The target was a GCN5-related N-acetyltransferase from Alphaproteobacteria.

Target sequence: MADLIRRGTPADVDAITDLTMLAYSKWLALIGYEPLPMLADYAVAIREHRFDLLEVDGQLAALIETELRDDDLLVVNVAVSPDAQKRGHGRRLMALAEQIATEAGRSTLRLYTNERFEENIRLYASLRYAHERLETRANGARVVHMVKRMGSSLTTSGPYDRSGDRDQS

Starting minibinder sequence: MSEAARELLASFGEGGSARERLAALFSRMPDLPGNDEKAILRELRKSGVSKSQMIIVAAMMVKSAKFEKDEEQTEAMVKLLRYL

Here is the predicted structure of the unmutated complex.
């Protein structure tokens, strides 16, 4: 019994907090201040957002936190334990987020990350997230907002893309 | 490693949870007269202390120190994270 993905509950708050502290500690060390996921109150967040937890042999290895908004799904936090990194868990959870968005009738996913978190940006780019805008926060942090629009590359004009059909995308 | 650092490391042991003991040890590291942080962390790892627990404790102490506006402790704990 290797992997299980399940919904997070209030009983998971301590494990979610610990995993987030572990996963973001290298970034805290790099930039000298806490990334937003390390500042969050997960006792509050668990009631306001959806958490999906990936467990390996009964231990929390990765999580994804999502917020369903009017026009998109926001990926609030993706945390993968350092001991479990480079095993595709982040990609698997991001694929789950796309399923969540589709099931909820959203074709757009959004996220944001510090511009210095290059490994994360490379992952999101490999999943076809595109740079949307750069935000400079009051503390000087530069936050990259990224967006993925599902289905836009397939068609925006109809069920066919034939010689008699105009693509108006 | 300095005598102060060896005494601090020797004090890591009985009493309290692993996290409580790590927090107590880490809180005293800025008071050391030298640059012994790496050596202490290496000895803790050799003795079987979990790297993950050290990281979690240091990260939580950054949060506490910033809440208390203790800049010296904040910088010290970020430094530990860079070594870990």
């Amino acid at each position: 019994m290797a992997d299980l993905i399940r919904r997070g509950t209030p009983a998971d708050v301590d494990a979610i907090t610990d995993l987030t502290m572990l996963a973001y500690s290298k970034w805290l060390a790099l930039i000298g201040y806490e990334p937003l996921p390390m500042l969050a109150d997960y006792a509050v967040a668990i009631r306001e957002h959806r958490f999906d937890l990936l467990e390996v042999d009964g231990q929390l290895a990765a999580l994804i936190e999502t917020e369903l908004r009017d026009d998109d799904l926001l990926v609030v936090n993706v945390a993968v334990s350092p001991d479990a990194q480079k095993r595709g868990h982040g990609r698997r959870l991001m694929a789950l987020a796309e399923q969540i968005a589709t099931e909820a009738g959203r074709s757009t996913l959004r996220l944001y990350t510090n511009e210095r978190f290059e490994e994360n940006i490379r992952l999101y780019a490999s999943l076809r997230y595109a740079h949307e805008r750069l935000e400079t926060r009051a503390n000087g942090a530069r936050v990259v907002h990224m967006v993925k629009r599902m289905g836009s590359s397939l068609t925006t004009s109809g069920p066919y893309d034939r010689s008699g059909d105009r693509d108006q995308s | 490693m300095s005598e102060a650092a060896r005494e601090l490391l020797a004090s890591f042991g009985e009493g309290g949870s692993a996290r409580e003991r790590l927090a107590a040890l880490f809180s005293r590291m800025p008071d050391l007269p030298g640059n012994d942080e790496k050596a202490i962390l290496r000895e803790l790892r050799k003795s079987g202390v979990s790297k993950s627990q050290m990281i979690i404790v240091a990260a939580m102490m950054v949060k506490s120190a910033k809440f208390e506006k203790d800049e010296e402790q904040t910088e010290a704990m970020v430094k530990l994270l860079r070594y870990l």

All structures and outcomes reported here were predicted by a structural model and have not been verified by experiment.

## Mutant 1: position 78

Changing V to L at position 78, in helix 5 of the binder, made binding more likely by the model. Valine had only grazed target L28 and A29, whereas leucine rested against target L28 and G32. Its longer reach probably outweighed two losses elsewhere: the contact of binder A59 with target M21, and the hydrogen bond from binder R82 to the backbone of target A29. This mutant became the running best.

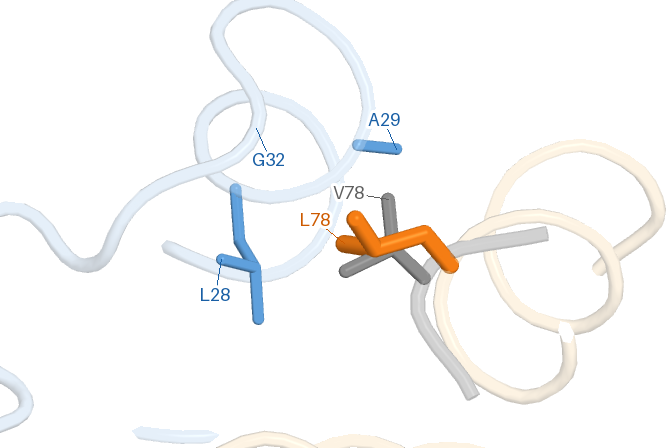
V to L at position 78, with the old side chain in gray, the new one in orange and target L28, A29 and G32 in blue. Only one of the repeated predictions is pictured each time, with dashes for its possible hydrogen bonds; a bond that most other predictions lack is treated as absent in the text.

## Mutant 2: positions 62 and 63

Two changes in helix 4, V to I at position 62 and K to V at position 63, together raised the modelled likelihood of binding. Residue 62 stayed against target L28, and residue 63 still only skimmed target E34, M38 and L39. Elsewhere, binder M60 gained contact with target M21, and binder L81 with target S25 and A29. The helices may have settled more closely, although neither change could be credited alone. Both were carried forward.

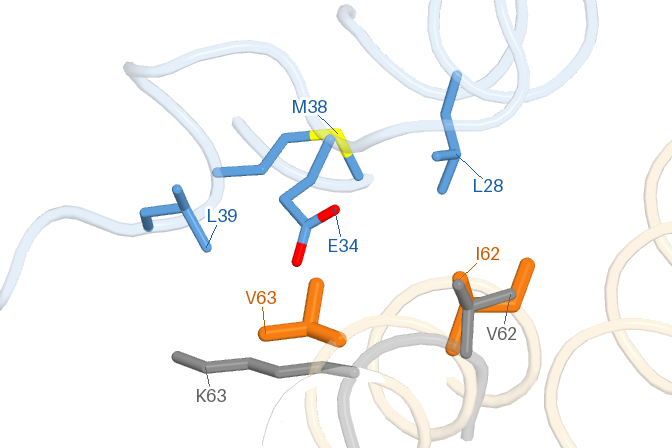
V to I at position 62 and K to V at position 63, with target L28, E34, M38 and L39.

## Mutant 3: position 56

With I to Y at position 56, the model rated the design far less likely to bind than the running best. Isoleucine had sat against target D18 and L22, but the mutant could not be placed reliably. The aromatic ring may have been too bulky for this site on helix 4.

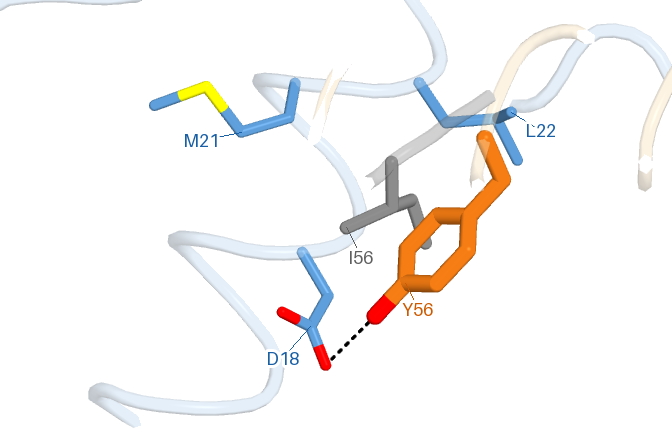
I to Y at position 56, with target D18, M21 and L22.

## Mutant 4: position 66

With K to R at position 66, in helix 4, the design was predicted to be more likely to bind. Lysine had lain along target loop residues Y33 and E34. Arginine kept the E34 contact, formed a salt bridge with it and donated a hydrogen bond to the backbone of target G32. Its broad guanidinium group plausibly suited a loop offering both a carboxylate and a backbone carbonyl. The change joined the running best.

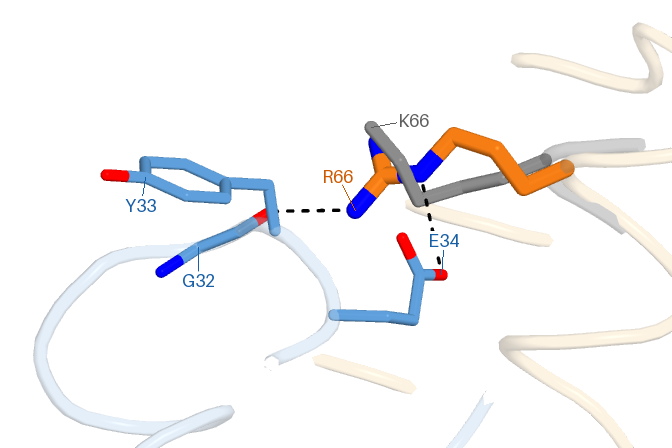
K to R at position 66, beside target G32, Y33 and E34.

## Mutant 5: position 55

The change of I to V at position 55 left the modelled chance of binding about the same. Both side chains met target L22 from helix 4, suggesting that isoleucine's extra carbon added little. The running best retained I55.

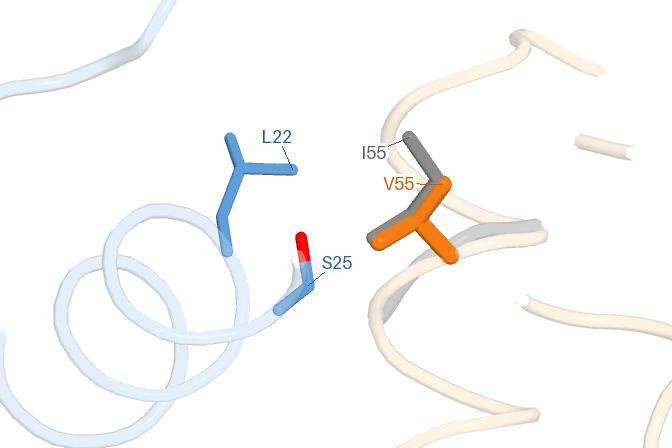
I to V at position 55, with target L22 and S25.

## Mutant 6: position 59

Changing A to F at position 59 made binding far less likely, according to the model. Alanine's methyl group had projected from helix 4 onto target M21. No dependable arrangement emerged for the mutant complex, possibly because a phenyl ring could not fit between the binder and target helices.

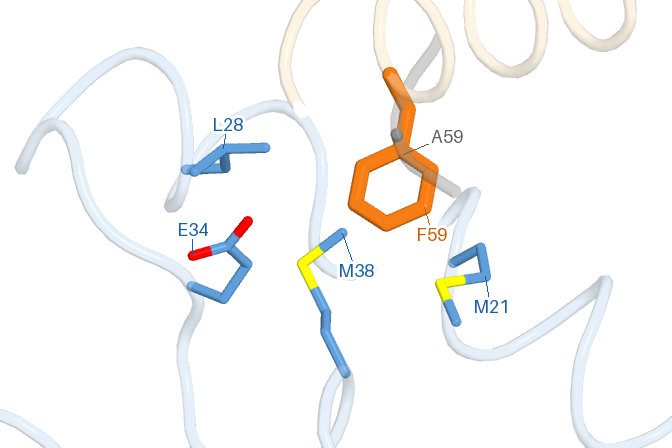
A to F at position 59, with target M21, L28, E34 and M38.

## Mutant 7: position 56

For I to S at position 56, the predicted likelihood of binding fell steeply. Where isoleucine had leaned on target D18 and L22, serine merely brushed target D18 and M21. The small polar side chain probably left the hydrophobic surface of L22 poorly covered.

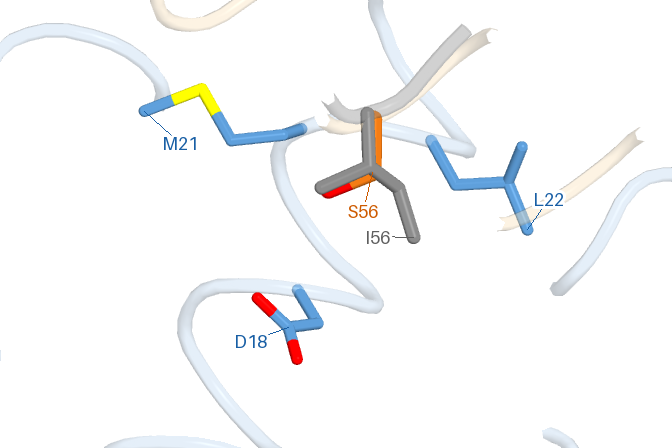
I to S at position 56, near target D18, M21 and L22.

## Mutant 8: positions 19 and 56

This mutant combined R to G at position 19 with I to V at position 56, and was far less likely to bind by the model. Binder R19, in helix 2, had formed a salt bridge with target D18, whereas glycine made no lasting contact. Valine preserved the contacts with target D18 and L22 and added M21. The lost charge pair, perhaps with glycine's tendency to loosen helices, seemed the likelier cause, but the changes were not tested separately.

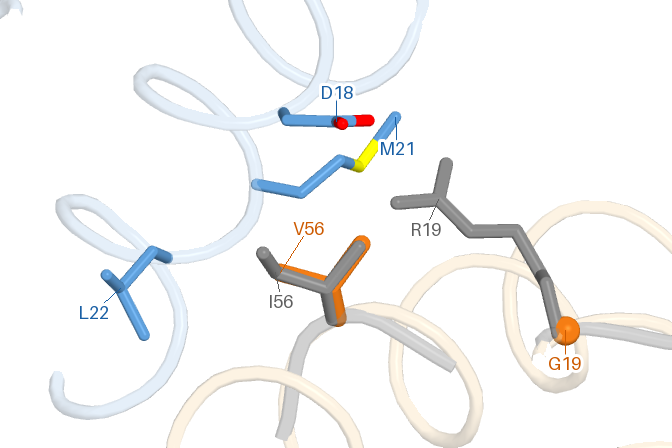
R to G at position 19 and I to V at position 56, with target D18, M21 and L22.

## Mutant 9: position 62

After a change of I to Y at position 62, the model found binding about as likely as before. Tyrosine kept the contact with target L28 and reached target E34, forming a hydrogen bond. Binder M60 and V63 also gained contacts with target D18 and M38, respectively. However, binder R66 lost its hydrogen bond to target G32, and binder L81 parted from target S25 and A29. Gains and losses apparently cancelled, and I62 was retained.

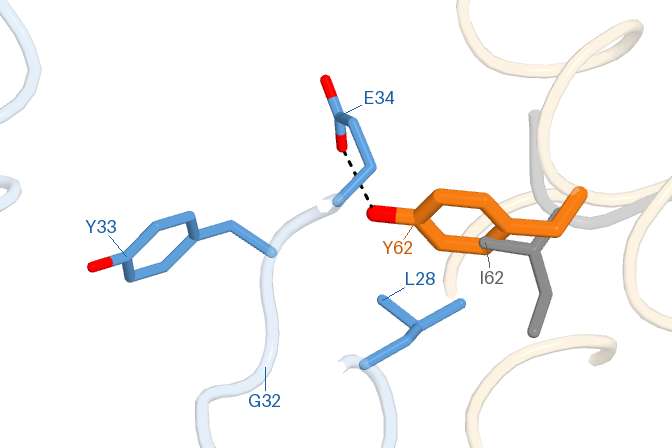
I to Y at position 62, with target L28, G32, Y33 and E34.

## Mutant 10: position 59

A mutant carrying A to W at position 59 was predicted to be far less likely to bind. Alanine had fitted against target M21, while the tryptophan mutant's placement was too uncertain to assign contacts. As with phenylalanine, excess bulk was a plausible explanation.

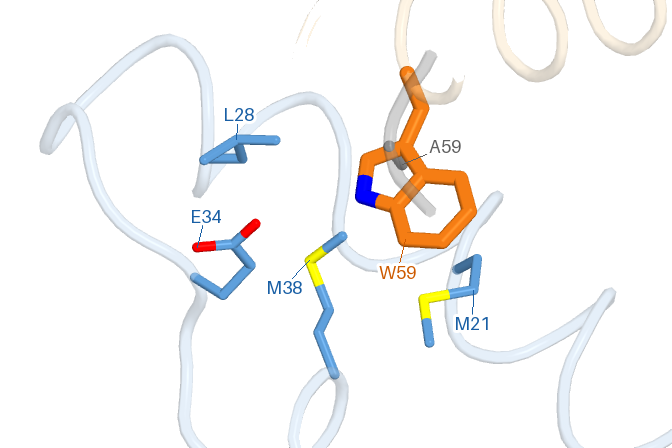
A to W at position 59, near target M21, L28, E34 and M38.

## Mutant 11: positions 19 and 63

Pairing R to Q at position 19 with V to L at position 63 lowered the computed likelihood of binding. Neutral glutamine gave up the salt bridge and scarcely reached target D18. Leucine engaged target M21 and E34 more fully than valine had, but binder A59 lost its contact with M21. Either change could have been responsible, and neither was kept.

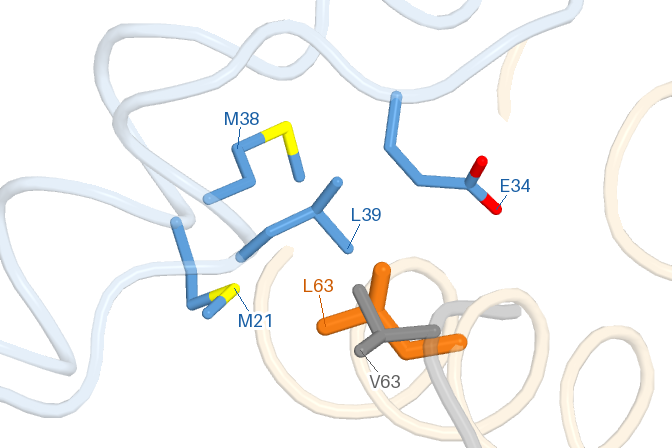
V to L at position 63, with target M21, E34, M38 and L39.

## Mutant 12: position 59

By the model, A to V at position 59 left the design far less likely to bind. Valine touched target S25, L28 and M38 as well as alanine's partner M21, while binder M60 lost contact with M21. The added contacts did not explain the outcome. Even this modest branched side chain may have crowded the interface or suited the helix less well.

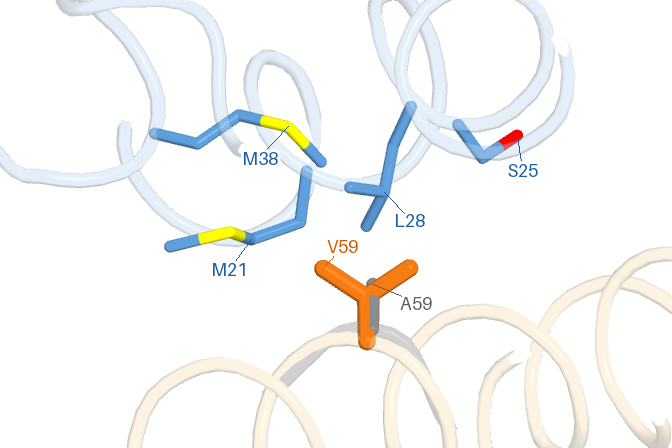
A to V at position 59, with target M21, S25, L28 and M38.

## Mutant 13: positions 19 and 59

Together, R to A at position 19 and A to L at position 59 sharply reduced the predicted chance of binding. The salt bridge to target D18 disappeared, and leucine met target S25 in addition to M21. Binder I56, M60 and I62 lost their respective contacts with target D18, M21 and L28, while binder S52 gained a hydrogen bond to target D83 and binder I55 reached target P82. This pattern suggested that helix 4 had shifted, although each change's share remained unresolved.

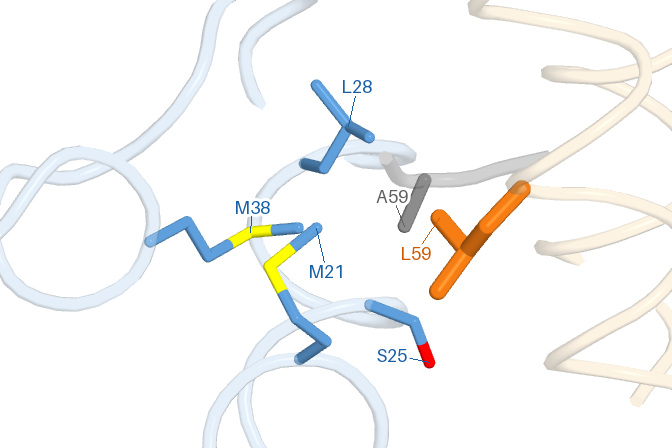
A to L at position 59, with target M21, S25, L28 and M38.

## Mutant 14: position 55

Changing I to F at position 55 made little difference to the modelled likelihood of binding. Phenylalanine maintained the contact with target L22 and extended to target S25, which binder L81 no longer contacted. One contact seemed to replace another, and the change was not adopted.

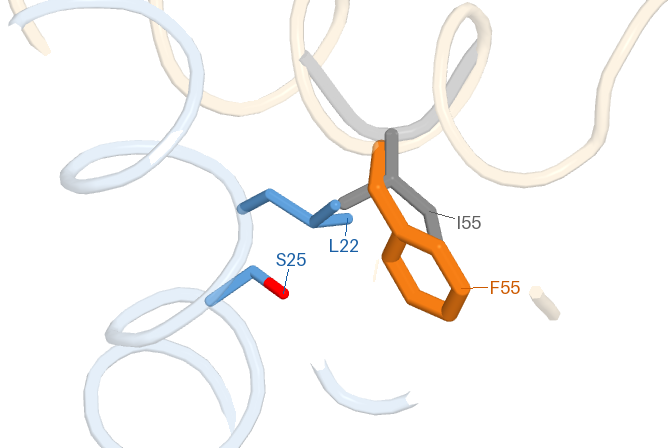
I to F at position 55, beside target L22 and S25.

## Mutant 15: position 82

With R to H at position 82, in helix 5, the design was predicted to be about as likely to bind as the running best. Both residues lay against target A29 and hydrogen-bonded to its backbone, so arginine's length and full positive charge appeared dispensable. R82 was retained.

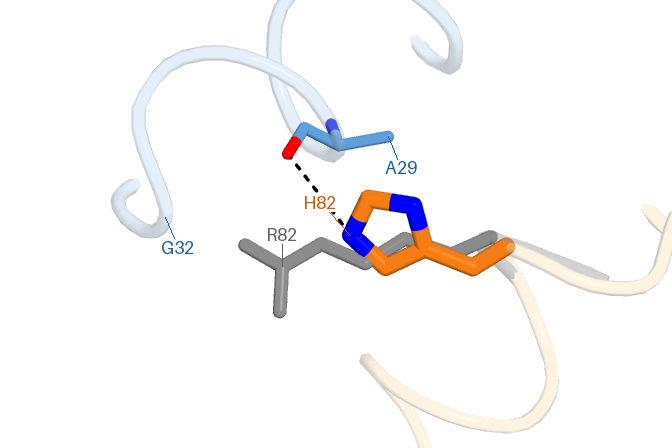
R to H at position 82, with target A29 and G32.

## Final design and target preferences

The overall best design was mutant 4, which the model rated far more likely to bind than the starting design. It carried V to I at position 62, K to V at position 63, K to R at position 66 and V to L at position 78.

Final sequence: MSEAARELLASFGEGGSARERLAALFSRMPDLPGNDEKAILRELRKSGVSKSQMIIVAAMMIVSARFEKDEEQTEAMLKLLRYL

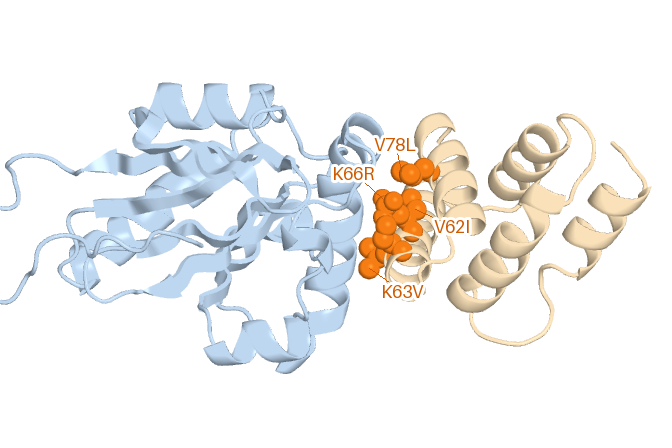
The final complex, with the target in pale blue, the binder in pale orange and side chains that differ from the start as orange spheres.

The predictions favored a largely hydrophobic face on binder helices 4 and 5, covering target M21, L22, L28 and A29, with an arginine at either end. Binder R66 suited the target loop at G32 and E34 better than lysine. Binder R19 paired with target D18, and every mutant lacking it fared worse, though each carried a second change.

Between those ends, the model preferred alanine at binder position 59, isoleucine at 56 and leucine over valine at 78, while I62 and V63 were supported as a pair. It tolerated valine or phenylalanine at 55, tyrosine at 62 and histidine at 82, each of which preserved that position's existing contacts. The predictions argued most clearly against enlarging residue 59, even when this added contacts, and against a bulky aromatic or small polar side chain at 56.